Side-chain replacements in a minibinder against a permuted papain-like amidase

Target sequence: MLNSCTNEQEEYSFKEGDLFFQDLDCGPFCEAIEKVTQGYLGSNLSHVGVLIRHENSWKILEAGGEGVRLTAVDTFLNRSFDRNGKPKVLVGRMENIDQRMLKTAKTIGISLVGKPYDDFFDIENEAFYCSELIYESFRDQAGNPLFELKPMTFKDPETNSFFPIWEDYFADLKMEIPEGSPGLNPGAMSTASSVQIVYQFGEPSGLGRGK

Starting binder sequence: MDEEFLELLNRKFSPKELLRILAALEGMSREDVRKYMEDKFPDFDFSPEFYDELYEFVEDFFSQ

This is the structural model for those sequences.
Amino acid sequence: MLNSCTNEQEEYSFKEGDLFFQDLDCGPFCEAIEKVTQGYLGSNLSHVGVLIRHENSWKILEAGGEGVRLTAVDTFLNRSFDRNGKPKVLVGRMENIDQRMLKTAKTIGISLVGKPYDDFFDIENEAFYCSELIYESFRDQAGNPLFELKPMTFKDPETNSFFPIWEDYFADLKMEIPEGSPGLNPGAMSTASSVQIVYQFGEPSGLGRGK
Amino acid sequence: MDEEFLELLNRKFSPKELLRILAALEGMSREDVRKYMEDKFPDFDFSPEFYDELYEFVEDFFSQ
């Protein structure tokens, strides 16, 4: 053994199927997502991908602005840093998957590489947003999703009014805000009863406020 | 993989609906594929040839 794993969680031990929850610094859009989602211990999480083993290397299967992609883990981690220079990533482990589910999810997820990002947040179109990719890929043997969809909200919880950034976003797409339509976001996934946070690379914003 | 059959599937099912069907059918026997599809889509009148082709399509899709 070349490395020790006995110190204070200094190194993540890779496990296929782990979810990489990220506070992604992508400007106003990612900040807007974070305003309507709150994750593990109050963290603001705007993105998620899943760790898979593909062609003898570790990759993150993810849906981002350039669509569904397989991204090198270091590339994924080096997108967004806290004030100490650490990746703003939390690792979640799904407790309700087995190796068969993982293999099926990988096959489905890899078949989606190249599909466009779902700017409309529509669970029934032909595009995929970050958590939607995982929702569609991870299903039990009966085809039932492992994650629940919930009514989406684009409202400020203090005013019960839409955030202006979301009003502008959907106006630019020439559609009404899909308030109440089914969806899933990284924050909700990070607090799902079937998901346990097992590692922290760094500090997403807001982490610790939900103690 | 039969491109004509894939085109048939895409005419019958949306892309996401097809993915959900594929996930459910993975590993099923030919008989169980037929039973699942008849139960899930009782209004569709699929031929026996369709079920055989669907079974082969699923096997091929998950073989890699």

The target was a permuted papain-like amidase of the YaeF/YiiX (C92) family from an FCB group bacterium, possibly a single domain of the enzyme. The site comprised a helical stretch from Arg100 to Leu112, an acidic patch that included Asp122, Glu124, Glu132 and Glu136, and a loop from Arg139 to Gly143. The 64-residue binder met it with helix 2, the loop after that helix, and helix 4. All structures and binding effects described here were computed, and none was measured.

Each step made one replacement in the binder and was compared with the best design so far, initially the starting design.

Step 1. Phe62→Leu made the modelled interaction much weaker. Phe62, near the end of binder helix 4, had rested against Thr104, Thr107 and Ile108 of the target helix. With leucine there, the binder could not be placed reliably on the target. Leucine kept the hydrophobic character, so the loss suggested that the size or flat shape of the ring mattered. Phe62 was retained.

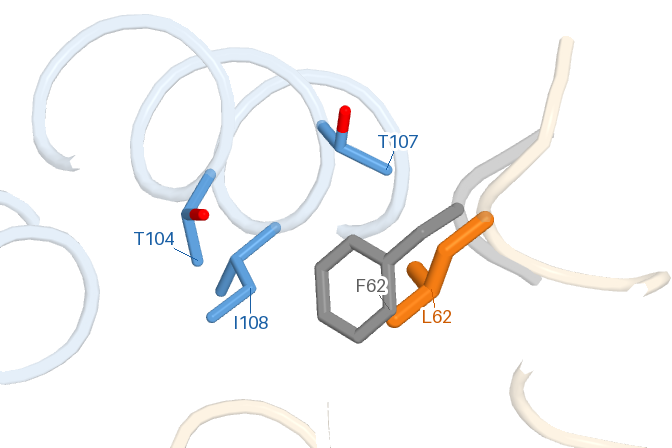
Phe62→Leu laid onto the earlier design's pose, with the old side chain in gray, the new one in orange, and target Thr104, Thr107 and Ile108 in blue. Throughout, dashed lines are the polar contacts of just the one model drawn; some don't hold up in repeat predictions, and the text doesn't count them.

Step 2. Ala24→Trp had a negative predicted effect and was dropped. The alanine, in binder helix 2, had only grazed target Gln141, Ala142 and Gly143, and the variant had no dependable binding geometry. There may have been too little room beside this target loop for an indole ring.

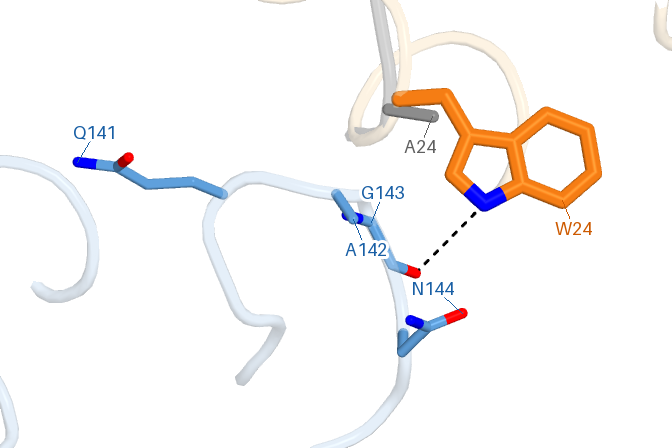
Ala24→Trp beside target Gln141, Ala142, Gly143 and Asn144.

Step 3. With Phe61→Leu, the design was a far poorer predicted binder. Binder Phe61 had covered target Thr107, Ile108 and Ser111, next to the surface used by Phe62, and without it the position of the binder became uncertain. The two rings probably formed one broad hydrophobic face that the smaller leucine could not complete. The phenylalanine stayed.

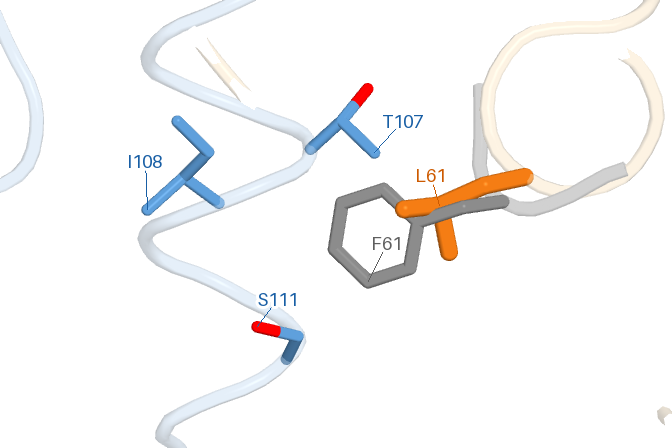
Phe61→Leu superimposed on the earlier design's pose, with target Thr107, Ile108 and Ser111.

Step 4. Lys16→Leu weakened the modelled interaction and was not kept. From binder helix 2, the lysine had formed a salt bridge with target Glu132 and hydrogen bonds to the backbone of Asp122, Ile123, Asn125 and Ala127, as well as to the Asn125 side chain. It also lay against Phe128 and other nearby target residues. No trustworthy complex emerged for leucine, which has no ammonium group to offer these oxygen atoms, a likely reason for the loss.

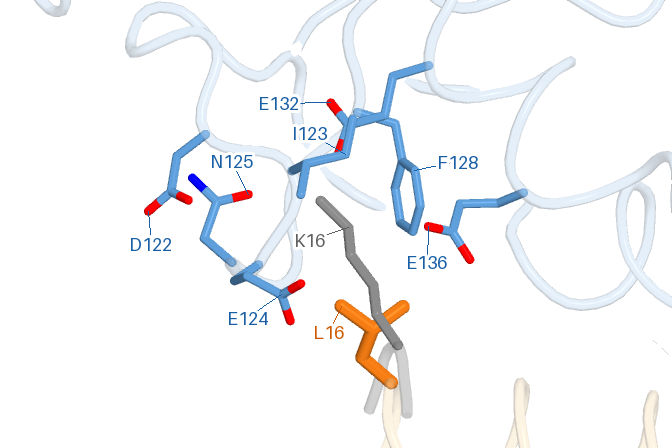
Lys16→Leu among target Asp122, Ile123, Glu124, Asn125, Phe128, Glu132 and Glu136.

Step 5. Glu53→Arg left the modelled interaction about the same. Neither side chain at this position in binder helix 4 made a lasting contact with the target, which probably explained why reversing the charge mattered so little. Binder Phe61 lost its contact with target Ile108 at no evident cost. The starting design remained the best design so far.

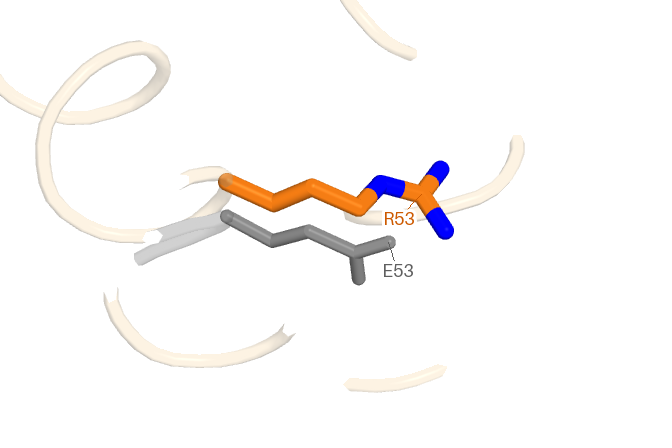
Glu53→Arg, with no target residue near enough to be drawn.

Step 6. The predicted effect of Phe62→Thr was strongly negative. The ring that had lain across target Thr104, Thr107 and Ile108 was gone, and the prediction did not settle on a bound arrangement. Threonine is small and partly polar, but the nonpolar leucine had also done badly here, so lost ring surface seemed the common cause. The replacement was discarded.

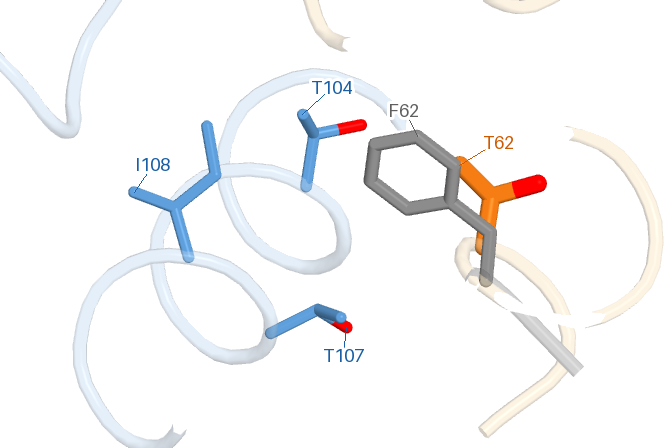
Phe62→Thr facing target Thr104, Thr107 and Ile108.

Step 7. Leu19→Trp gave a much poorer predicted binder and was set aside. Leu19, on binder helix 2, had made a hydrophobic contact with target Leu112, whereas the tryptophan variant could not be positioned with any certainty. A plausible reading was that leucine already filled the space, and that a bulkier group would hold the helix away from the target.

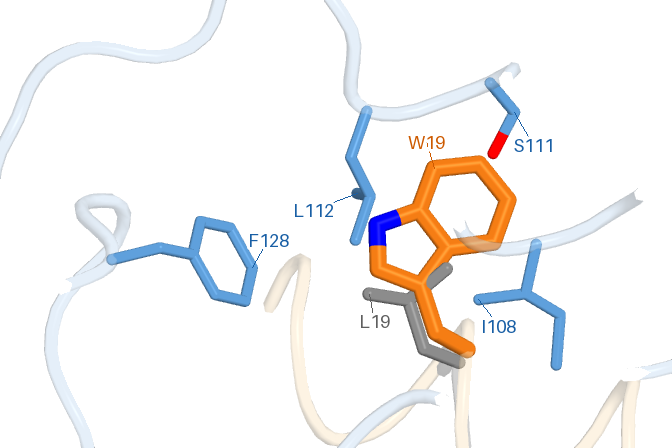
Leu19→Trp with target Ile108, Ser111, Leu112 and Phe128.

Step 8. Ala23→Pro was roughly neutral in its predicted effect. Alanine had touched target Arg139, and proline kept that contact while reaching Thr104 and Ile108. Binder Glu26 gained a hydrogen bond to target Thr104, and binder Lys16 lost contact with target Glu136. Proline cannot donate a backbone hydrogen bond, so a cost to helix 2 may have offset the added packing. It was not carried forward.

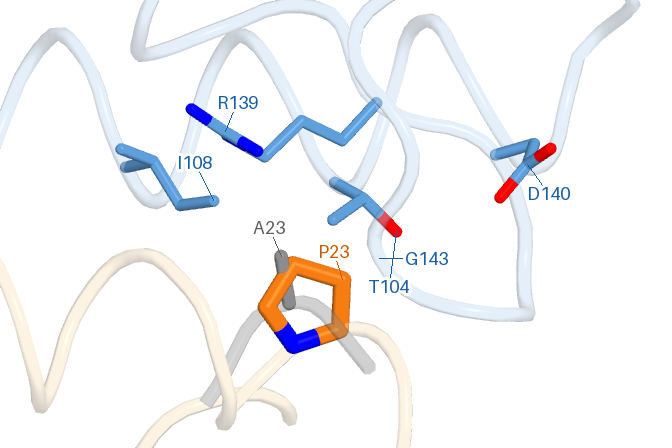
Ala23→Pro near target Thr104, Ile108, Arg139, Asp140 and Gly143.

Step 9. The modelled interaction got weaker with Arg20→Tyr. The arginine, in binder helix 2, had formed salt bridges with target Glu124 and Glu136 and a hydrogen bond to the Ile123 backbone, while lying against the like-charged Arg139. The variant's placement was unreliable. Pairing with the glutamates apparently outweighed any repulsion between the arginines, and Arg20 was kept.

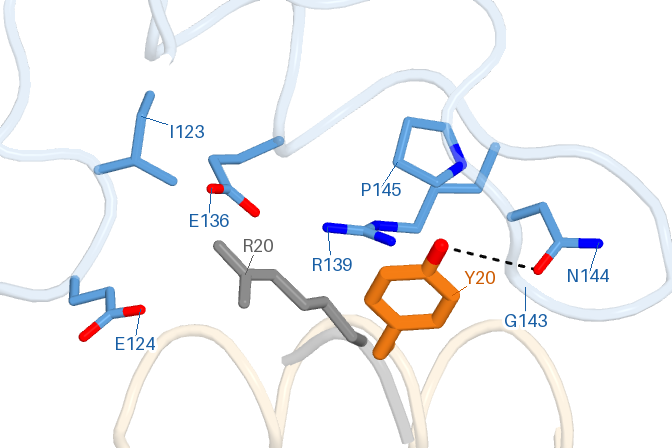
Arg20→Tyr with target residues including Ile123, Glu124, Glu136 and Arg139.

Step 10. Glu26→Thr produced a poorer predicted binder and was rejected. Glu26, in the loop after binder helix 2, had made a salt bridge with target Arg100. No well-defined complex was obtained with threonine, whose short, neutral side chain may have been unable to supply any contact in place of the one it removed.

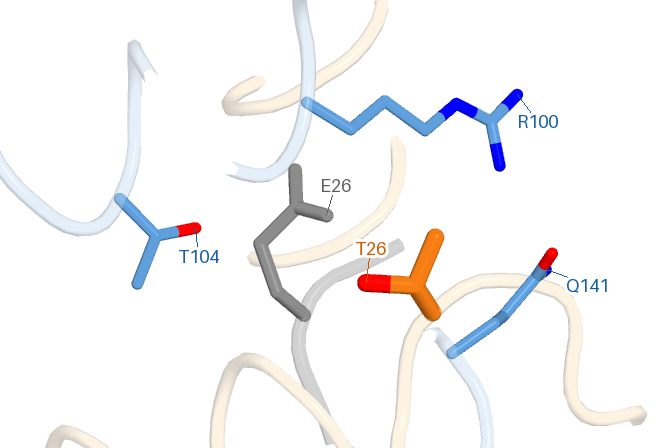
Glu26→Thr alongside target Arg100, Thr104 and Gln141.

Step 11. For Lys16→Ser, the predicted effect was negative, and lysine stayed. The binding mode was again left in doubt. Unlike leucine, serine can form hydrogen bonds, but it was probably too short to reach the target backbone around Asp122 and Ile123, and it had no charge to pair with Glu132. Both replacements pointed to a need for length and positive charge together.

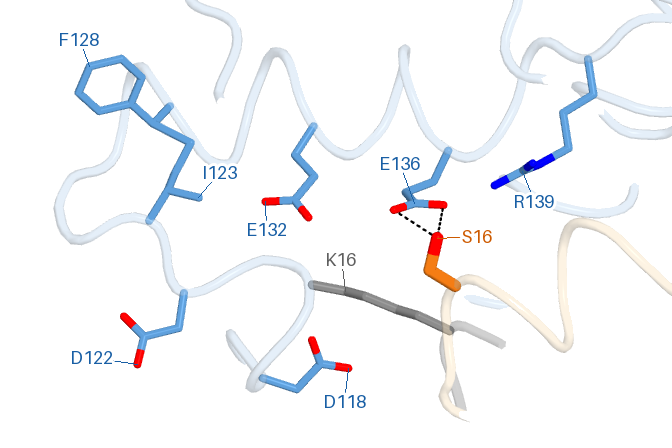
Lys16→Ser with target residues including Asp122, Ile123, Phe128, Glu132 and Glu136.

Step 12. Phe61→Asn greatly weakened the modelled interaction and went no further. A small polar amide took the place of the ring that had covered target Thr107, Ile108 and Ser111, and no convincing bound structure resulted. Taken with the leucine result, this suggested that the position needed a large, probably aromatic, surface.

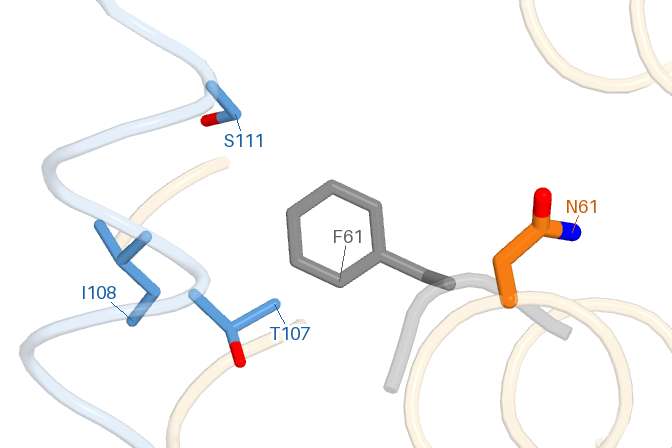
Phe61→Asn overlaid on the earlier design's pose, with target Thr107, Ile108 and Ser111.

Step 13. Gln64→Ala made neither a better nor a poorer predicted binder. This was the binder's C-terminal residue, and neither glutamine nor alanine engaged the target consistently, so shortening it presumably took nothing from the interface. The best design so far was still the starting one.

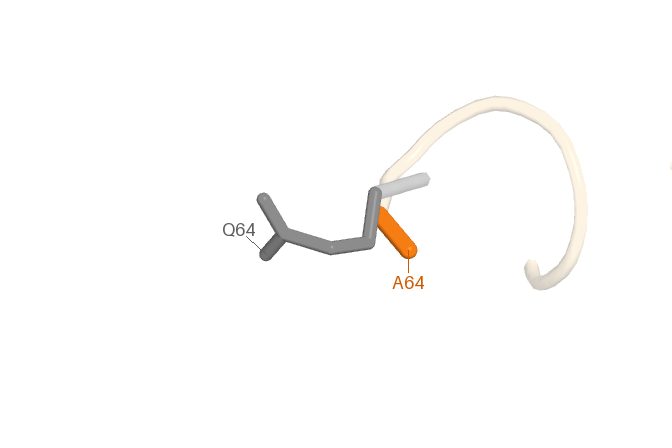
Gln64→Ala, with no target residue close enough to appear.

Step 14. Ala23→Leu had a large negative predicted effect, so alanine was retained. The alanine had sat against target Arg139, and with leucine the binder had no clear position on the target. Since the compact proline had been tolerated, the likely problem was size: leucine may not have fitted between Arg139 and the target helix.

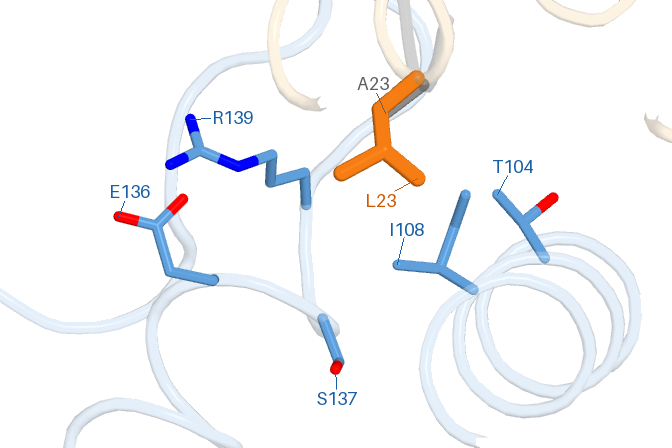
Ala23→Leu amid target Thr104, Ile108, Glu136, Ser137 and Arg139.

Step 15. Glu26→His made the modelled interaction much stronger. The salt bridge with target Arg100 disappeared, but histidine lay against Arg100, Lys103 and Thr104, formed a hydrogen bond to Thr104, and bonded to Arg100 through its own backbone. The backbone of binder Ala23 also gained a hydrogen bond to Arg100. An imidazole ring offers both a flat packing surface and polar nitrogens, which may explain why it suited this spot better than glutamate or threonine. This variant became the best design so far.

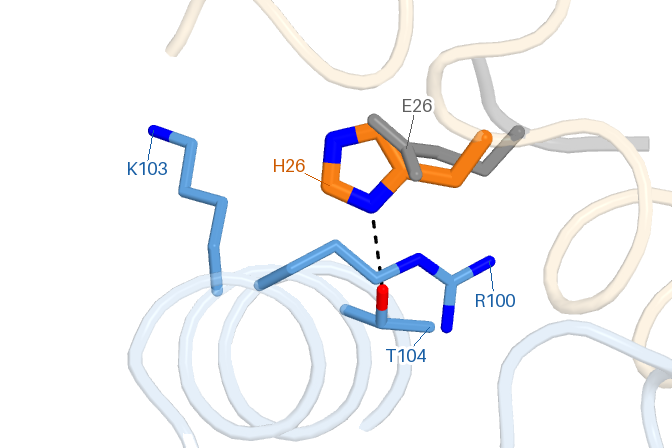
Glu26→His next to target Arg100, Lys103 and Thr104.

Step 16. Met28→Lys, added to the His26 design, had a positive predicted effect. Methionine in this binder loop had only brushed target Gln141, whereas lysine formed a hydrogen bond to that residue's backbone. A similarly flexible chain with a donor at its tip appeared to turn a glancing contact into a specific one. Lys28 was carried forward with His26.

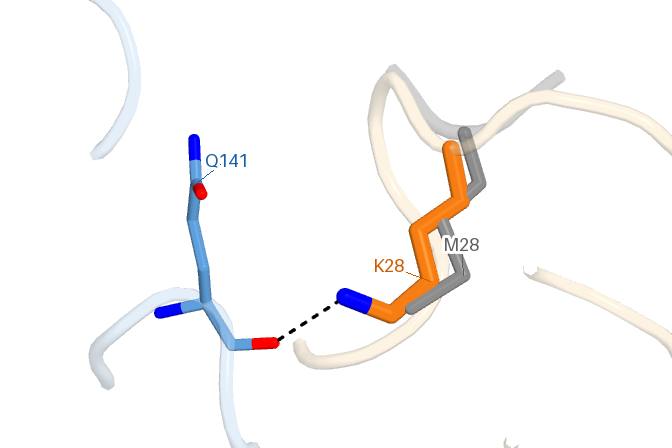
Met28→Lys beside target Gln141.

Step 17. Arg20→Tyr, now made in the Glu26→His/Met28→Lys design, gave a far poorer predicted binder. Tyrosine lay against target Arg139 and Gly143 and formed a hydrogen bond to Asn144, while binder Ala24 and Tyr36 gained contacts with target Ala142. However, the salt bridges to Glu124 and Glu136 were gone, binder Lys16 lost its packing and side-chain hydrogen bond with target Asn125, and binder Phe62 parted from target Ile108. The new loop contacts seemingly could not compensate for these losses, and arginine again stayed.

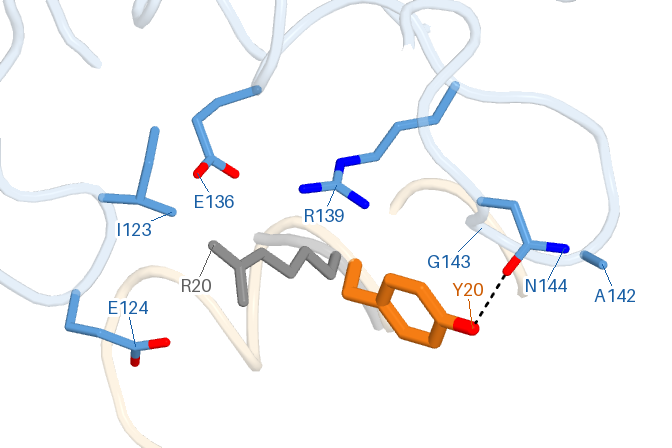
Arg20→Tyr with target Ile123, Glu124, Glu136, Arg139, Ala142, Gly143 and Asn144.

Step 18. With Pro15→Leu, the design was a better predicted binder. Proline, at the start of binder helix 2, had contacted only target Glu126. Leucine kept that contact and extended to Lys115 and Phe128, probably burying more nonpolar surface against the aromatic ring and the hydrocarbon part of the lysine. The replacement was kept.

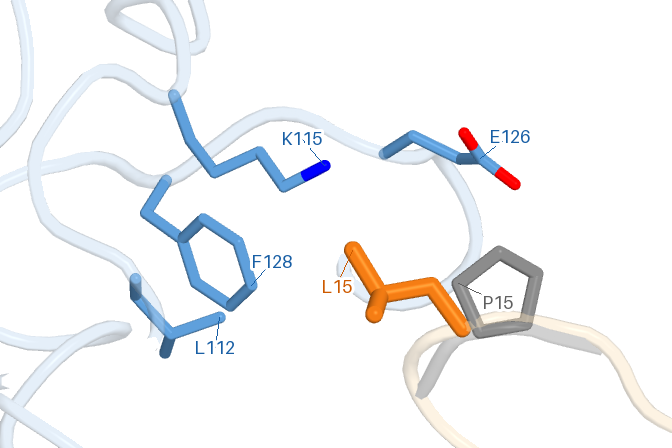
Pro15→Leu near target Leu112, Lys115, Glu126 and Phe128.

The best design overall carried Pro15→Leu/Glu26→His/Met28→Lys. It was a far better predicted binder than the starting design, and its interface was modelled with confidence.

Final binder sequence: MDEEFLELLNRKFSLKELLRILAALHGKSREDVRKYMEDKFPDFDFSPEFYDELYEFVEDFFSQ

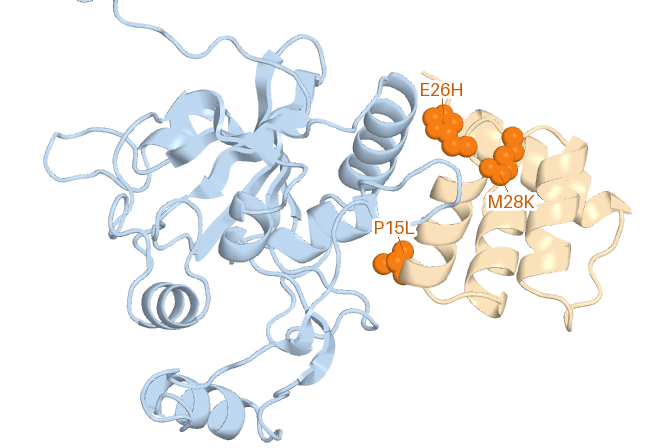
The whole final complex, with the target in pale blue, the binder in pale orange, and the side chains from Pro15→Leu/Glu26→His/Met28→Lys as orange spheres.

The predictions favored a binder that met the target's acidic patch with long, positively charged side chains and its helix with broad hydrophobic ones. Binder Lys16 paired with target Glu132 and the loop backbone, and binder Arg20 with target Glu124 and Glu136. Along the target helix, the preferred binder residues were the aromatic Phe61 and Phe62 around target Thr107 and Ile108, and the medium-sized Leu19 against target Leu112.

The predicted gains came at the edges of this core. They favored a ring capable of hydrogen bonding at binder position 26, facing target Arg100 and Thr104, a long hydrogen-bond donor at 28, reaching the Gln141 backbone, and a leucine-sized hydrophobic group at 15, beside Phe128. Each of these preferences rested on a single favorable replacement.

The predictions argued against removing the charge at binder position 16 or 20, trading either ring at 61 or 62 for a smaller group, shortening 26 to threonine, or placing bulky residues at 19, 23 or 24. The replacements at 53 and 64, outside the interface, made little predicted difference.